Q: How does a small helical binder cover a site where lysines and arginines crowd beside an exposed leucine, a loop phenylalanine and several acidic residues? That is the problem posed by this DUF7768 domain-containing protein from Bacillota.

The target sequence is: MKHEKLVYICSPLKGDVEKNILRAKRYCRFAYSKGFIPIAPHIIFTSFLDDDNQDERQDGMQMGLKLLLKCHEIWVFGDVVSEGMVIEIKMAKNYRIPIRRFNAFCDEVEGDILCLKTME

The starting 71-residue minibinder is: MEEKITKEKLIRQIEQFKGAAGRSLAEAIELLENSGSPEDLAMVEVLLEDIRNELERILENLEKFKEQNNQ

The two are predicted to dock like this:
Amino acid sequence: MKHEKLVYICSPLKGDVEKNILRAKRYCRFAYSKGFIPIAPHIIFTSFLDDDNQDERQDGMQMGLKLLLKCHEIWVFGDVVSEGMVIEIKMAKNYRIPIRRFNAFCDEVEGDILCLKTME
Amino acid sequence: MEEKITKEKLIRQIEQFKGAAGRSLAEAIELLENSGSPEDLAMVEVLLEDIRNELERILENLEKFKEQNNQ
Repeated sequence: MKHEKLVYICSPLKGDVEKNILRAKRYCRFAYSKGFIPIAPHIIFTSFLDDDNQDERQDGMQMGLKLLLKCHEIWVFGDVVSEGMVIEIKMAKNYRIPIRRFNAFCDEVEGDILCLKTME
Repeated sequence: MEEKITKEKLIRQIEQFKGAAGRSLAEAIELLENSGSPEDLAMVEVLLEDIRNELERILENLEKFKEQNNQ
């Protein structure tokens, strides 16, 4: 039962990338502490893909979506939903992957996640 | 479109913030006590930044509440 279910970590990357990676690591640690296997493609792929290369950015997104479809749940962190996060959330809704929303402090919150202000 | 800010909403926001900030500050202290490595210090900065960001959101809501009551 412990560490058997995959959870997709959905959180911002663009902007302050270094700090957003650190935040994502905390979210992964949180999911691990709850007994899940955290999957955070956005922080893994940045170690070998160039986000400034448009083809590589698109490939990273597509690979992340393929991994999302193998996860049992998607956990969305933060108060702001980026353009890439919107795509992931809509994919999860379409495939009926359970969605849970958390703030930056890892407290679960309620409300329609697509009503959050999106980054442009 | 702006939603009305109620006193109940502000109180709930502050109550949730108190719990979250307390945990984040405790974590920051633990990171400093353990090693204080460059990565740990960067994490402390992130923890403090997230506390500041939430406080700013609370202040914004408080200001909106005050404006609703003055108009």

A: It has to pair with charges of both signs while covering the nonpolar groups between them. Every structure here is computed, and every effect reflects how a prediction rates the interface, with nothing measured.

Q: What happens with V46F and E54F, in the binder's second helix?

A: Val46 rests against target Lys19, Leu22 and Arg23, while Glu54 touches target Phe105 near the like-charged Asp79. The mutant ranks far worse than its parent, the starting design. It has no reliable placement, so crowding by the rings is only a guess.

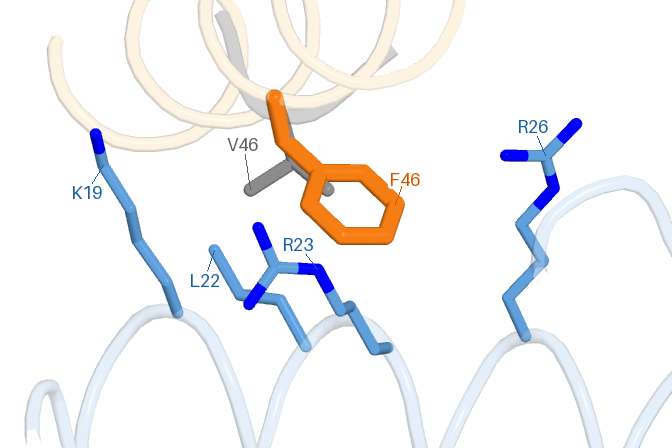
V46F beside target Lys19, Leu22, Arg23 and Arg26, with the old side chain gray, the new one orange and target residues blue. In every panel, a dashed line is a polar contact in that particular model; only those that persist from model to model count as bonds in the text.

Q: What about L47I with E54M?

A: Leu47, also in the second helix, lies against target Arg26, and Glu54 against target Phe105. Predicted binding is weaker. Met54 keeps the ring contact without the negative charge, and binder Ser24 and Ile51 join it there, but Ile47 hardly reaches Arg26. Either mutation could be responsible.

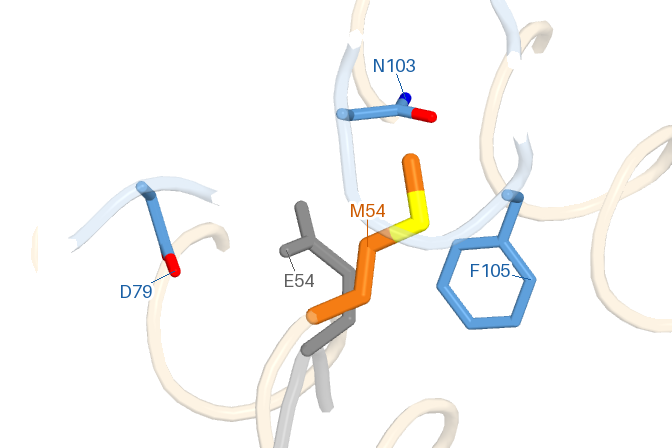
E54M with target Asp79, Asn103 and Phe105.

Q: And A20L with V46K?

A: Ala20, in the first helix, touches target Phe105, and Val46 sits among target Lys19, Leu22 and Arg23. The pair is predicted to be very damaging. No dependable binding arrangement emerges. Lysine may be repelled by its basic neighbours, or leucine may be too large beside the ring.

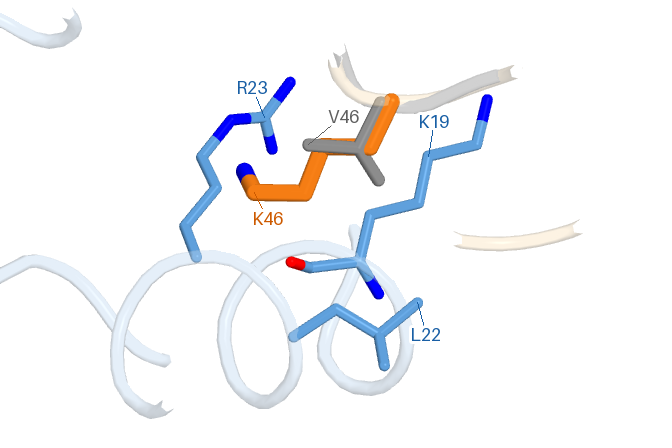
V46K laid onto the parent's pose, with target Lys19, Leu22 and Arg23.

Q: How do E39K, M43T and E49D fare along the second helix?

A: Glu39 forms a salt bridge with target Lys25, Met43 covers target Leu22 and Arg26, and Glu49 pairs with target Lys19 and Arg23. The mutant ranks about level, so the parent stays. Lys39 has no steady partner, Thr43 only grazes the surface, Asp49 keeps just the Arg23 bridge, and binder Leu47 eases off Arg26. The lost contacts seem dispensable, unless opposing effects cancel.

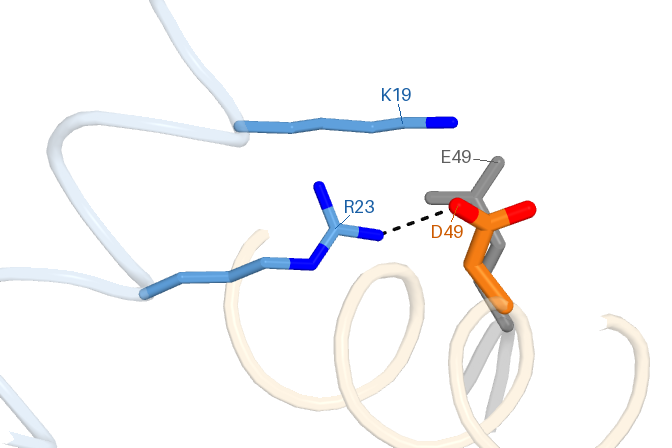
E49D with target Lys19 and Arg23.

Q: What do A42T, E49S and D50N do in that helix?

A: Ala42 brushes target Leu22. Glu49 and Asp50 both pair with target Arg23, and Glu49 also with target Lys19. This is a much poorer predicted binder. Thr42 settles against Leu22, but those salt bridges vanish, and binder Glu39, Val46 and Leu47 lose contacts too. Removing two acids opposite a basic patch is the likely cost.

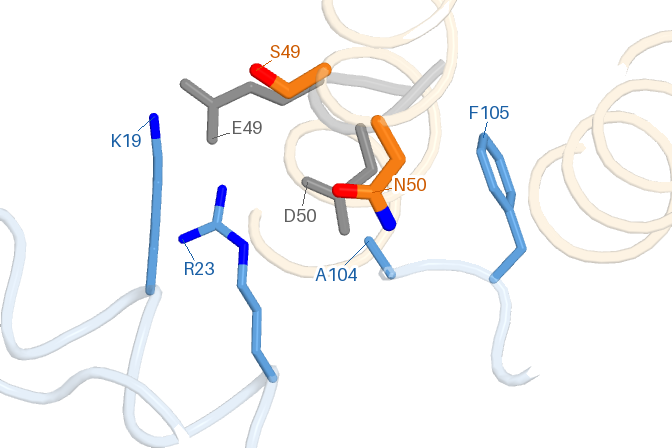
D50N and E49S with target Lys19, Arg23, Ala104 and Phe105.

Q: What follows from R23H, E45D and R57N?

A: The binder's own Arg23, in the first helix, pairs with target Asp107. In the second, Glu45 pairs with target Lys19 and Arg57 with target Asp79. The mutant is inferior by the score. His23 loses steady contact, Asp45 scarcely reaches Lys19, and Asn57 hydrogen-bonds to Asp79. Giving up long charged side chains probably hurts, though the share of each is unknown.

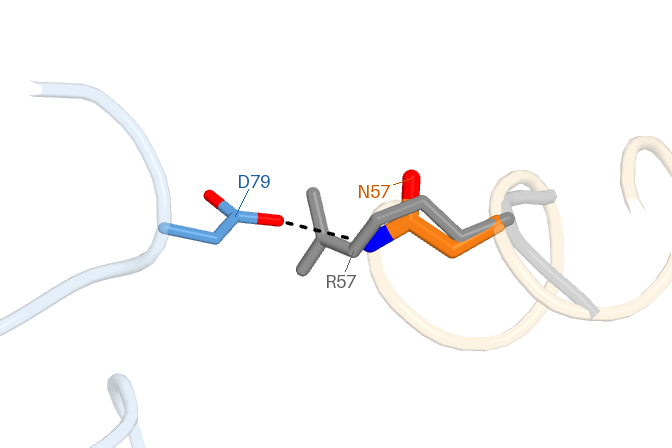
R57N with target Asp79.

Q: How about A20G, S24A and E54A?

A: Ala20 and Glu54 lie against target Phe105, Ser24 skims it, and Glu54 is close to target Asp79. Predicted binding is stronger, and this mutant becomes the parent. Binder Ala24, Ile51 and Ala54 now enclose Phe105, while Gly20 and Asp50 loosen their contact with it. Binder Gln16 gains a hydrogen bond to the backbone of target Glu108. Small side chains may let the ring settle between the helices, and losing the repulsion from Asp79 may help.

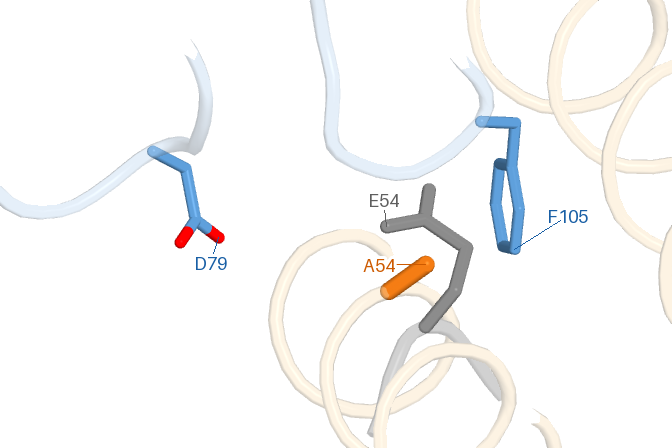
E54A with target Asp79 and Phe105.

Q: What do E2K and R57S change?

A: Glu2, in a loop at the binder's beginning, has no steady target partner, while Arg57 pairs with target Asp79. The mutations are predicted to be tolerated, with no clear gain, and are not kept. Neither new residue holds a contact, suggesting that the Asp79 bridge matters little in this parent.

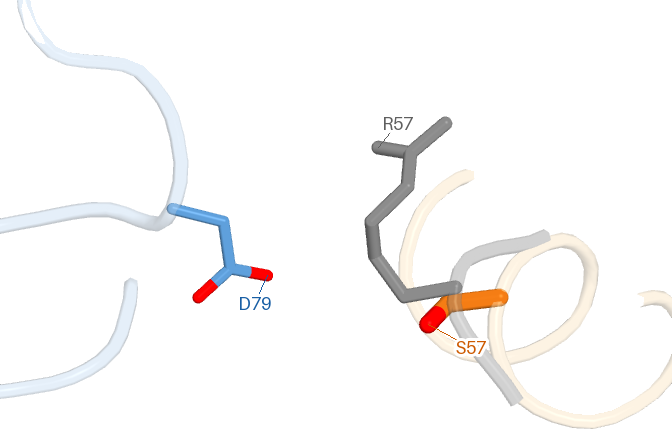
R57S with target Asp79.

Q: And M43T with E49D on this parent?

A: Met43 covers target Leu22 and Arg26, and Glu49 bridges target Lys19 and Arg23. The mutant ranks better, so both mutations carry forward. Thr43 makes only glancing contact, Asp49 pairs with target Arg23, and binder Leu47 eases off Arg26. These contacts don't explain the gain. The earlier level result with this pair involves both E39K and a different parent, and either could account for the difference.

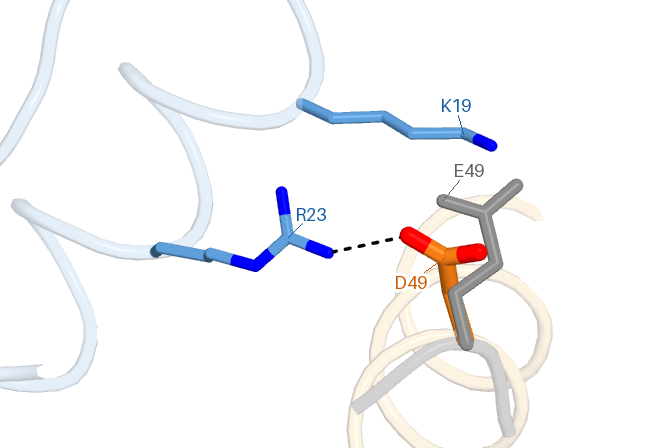
E49D beside target Lys19 and Arg23.

Q: What comes of T43S and E45P?

A: Thr43 lightly touches target Leu22 and Arg26, and Glu45 lies along target Lys19 in a salt bridge. The result is a poorer predicted binder. Ser43 grazes Leu22 and Pro45 loses Lys19, although binder Glu39 and Leu47 gain contacts. Proline removes a charge pair and cannot donate a backbone hydrogen bond, so it may also disturb the helix.

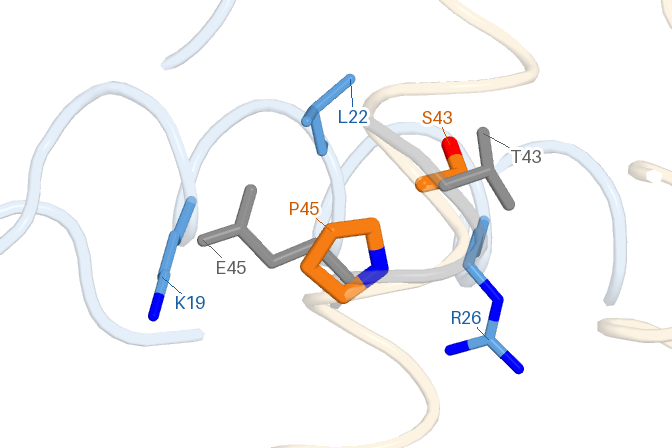
T43S and E45P with target Lys19, Leu22 and Arg26.

Q: What about E3D, A21L and A24E?

A: Glu3, in the opening loop, brushes target Cys115. In the first helix, Ala21 skims target Phe105 and Ala24 sits against it. Predicted binding is far weaker. Asp3 loses its faint contact, but Leu21 still skims the ring, Glu24 rests on it, and binder Phe17 joins them. A carboxylate in this nonpolar pocket is plausibly costly, as is bulk at position 21.

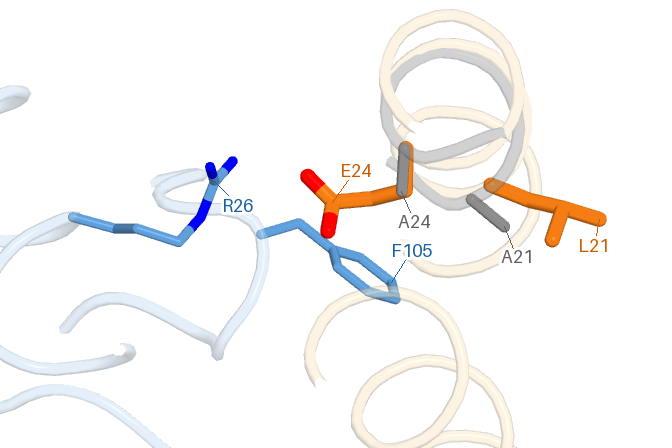
A24E and A21L with target Arg26 and Phe105.

Q: How does E27R fare alone?

A: Glu27, in the first helix, forms a salt bridge with target Arg26. The reversal is predicted to be damaging. Arg27 finds no steady partner, binder Leu47 and Asp50 take up Arg26, and binder Arg57 nears the like-charged target Lys117. An acid at position 27 appears to suit the arginine opposite.

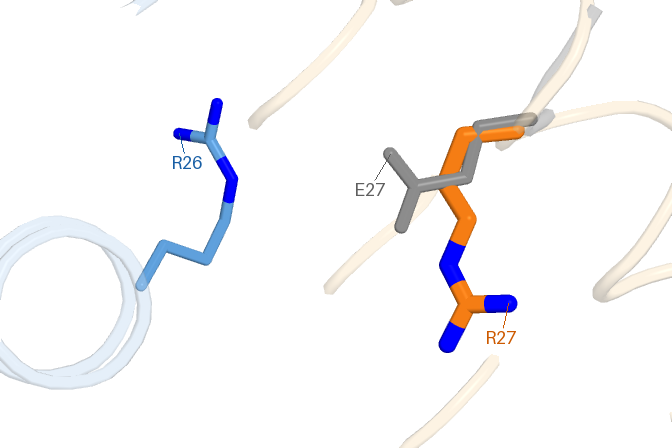
E27R with target Arg26.

Q: And A21W alone?

A: Ala21 sits at the fringe of target Phe105. The mutant ranks far worse. Trp21 makes no lasting target contact, while binder Gln16, Arg23 and Leu47 gain some. The contacts offer no clear explanation, though the large ring may disturb how the first helix sits.

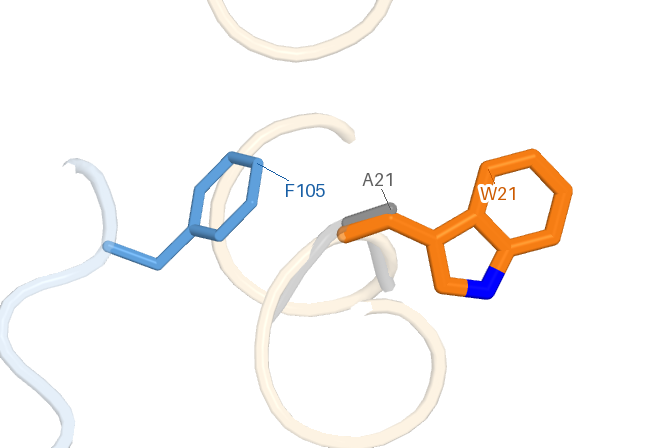
A21W with target Phe105.

Q: What happens with R23A and A42V?

A: Binder Arg23 pairs with target Asp107, and Ala42 just reaches target Leu22. By the score, this mutant is inferior. Ala23 loses the salt bridge, and Val42 only brushes target Glu18 and Leu22, probably too little to make up for it.

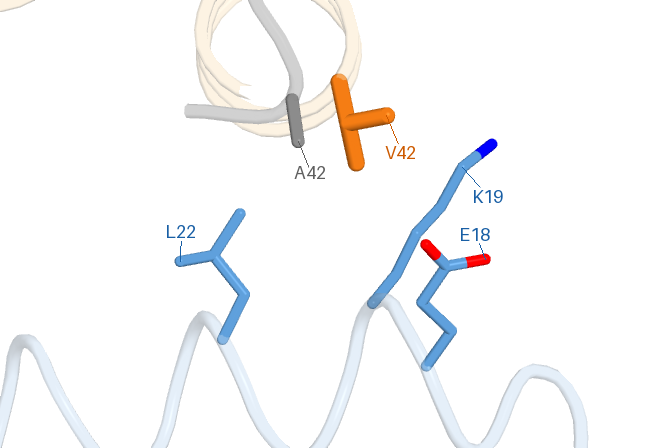
A42V with target Glu18, Lys19 and Leu22.

Q: What does A42F do?

A: Ala42 has only that faint contact with target Leu22. This mutant is a better predicted binder and becomes the parent. Phe42 spreads across target Glu18, Lys19 and Leu22, and binder Arg23 adds a hydrogen bond to the backbone of target Phe105. The new ring likely covers the leucine and the hydrocarbon stems of its charged neighbours more fully than alanine, threonine or valine can.

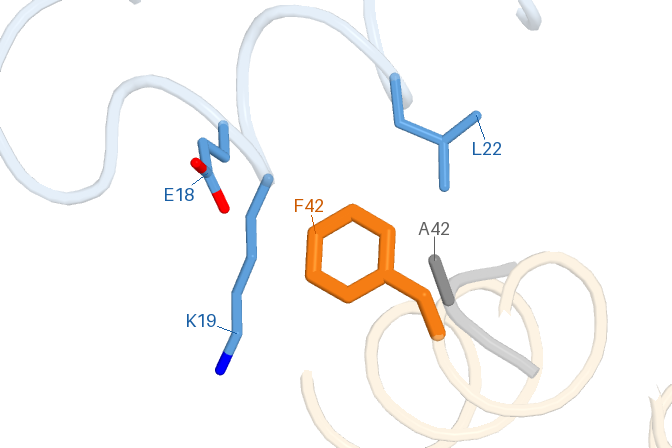
A42F with target Glu18, Lys19 and Leu22.

Q: How about R23M with L47R?

A: Binder Arg23 holds target Asp107 and the Phe105 backbone, while Leu47 grazes target Arg26. Predicted binding is weaker. Met23 keeps neither interaction, Arg47 presses a positive charge against Arg26, and binder Ala24 slips from Phe105. Both lost pairing and repulsion may contribute.

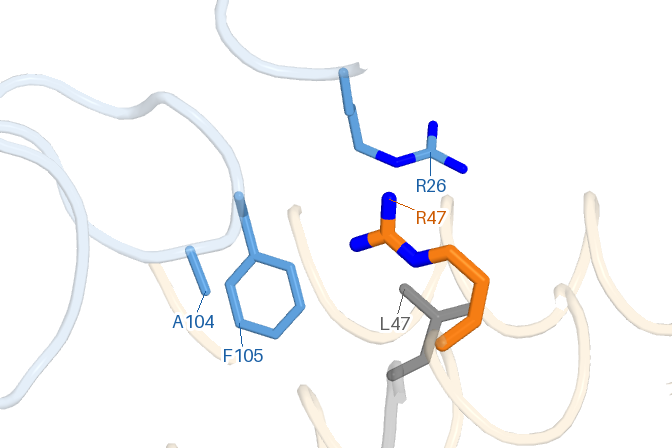
L47R with target Arg26, Ala104 and Phe105.

Q: Which design ranks best overall?

A: The one carrying A20G, S24A, A42F, M43T, E49D and E54A. It ranks far better than the start, and its interface is predicted with confidence.

Its sequence is: MEEKITKEKLIRQIEQFKGGAGRALAEAIELLENSGSPEDLFTVEVLLDDIRNALERILENLEKFKEQNNQ

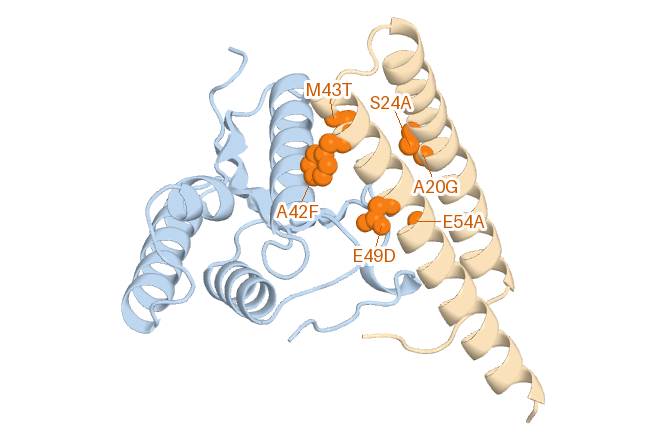
The whole final complex, with the target pale blue, the binder pale orange and side chains that differ from the start as orange spheres.

Q: What does this target want from a binder?

A: The predictions favor two nonpolar patches edged with complementary charges. Target Phe105 fits against binder Ala24, Ile51 and Ala54, with Gly20 nearby, though the three small residues are supported only as a group. Around target Leu22, they favor an aromatic ring at binder position 42, the one gain traced to a single mutation, next to the compact Val46.

Acids at binder positions 27, 45, 49 and 50 face target Lys19, Arg23 and Arg26, with the clearest evidence for Glu27. Binder Arg23 holds the target loop at Phe105 and Asp107, and every mutant replacing it ranks worse, though always with other mutations present. Binder Met43 and Arg57 appear replaceable.

The predictions disfavor tryptophan at binder position 21 and arginine at 27. Less certainly, since the evidence comes from combined mutations, they argue against positive charge at 46 or 47, bulk at 46, an acid at 24, proline at 45, and neutralizing 49 and 50 together.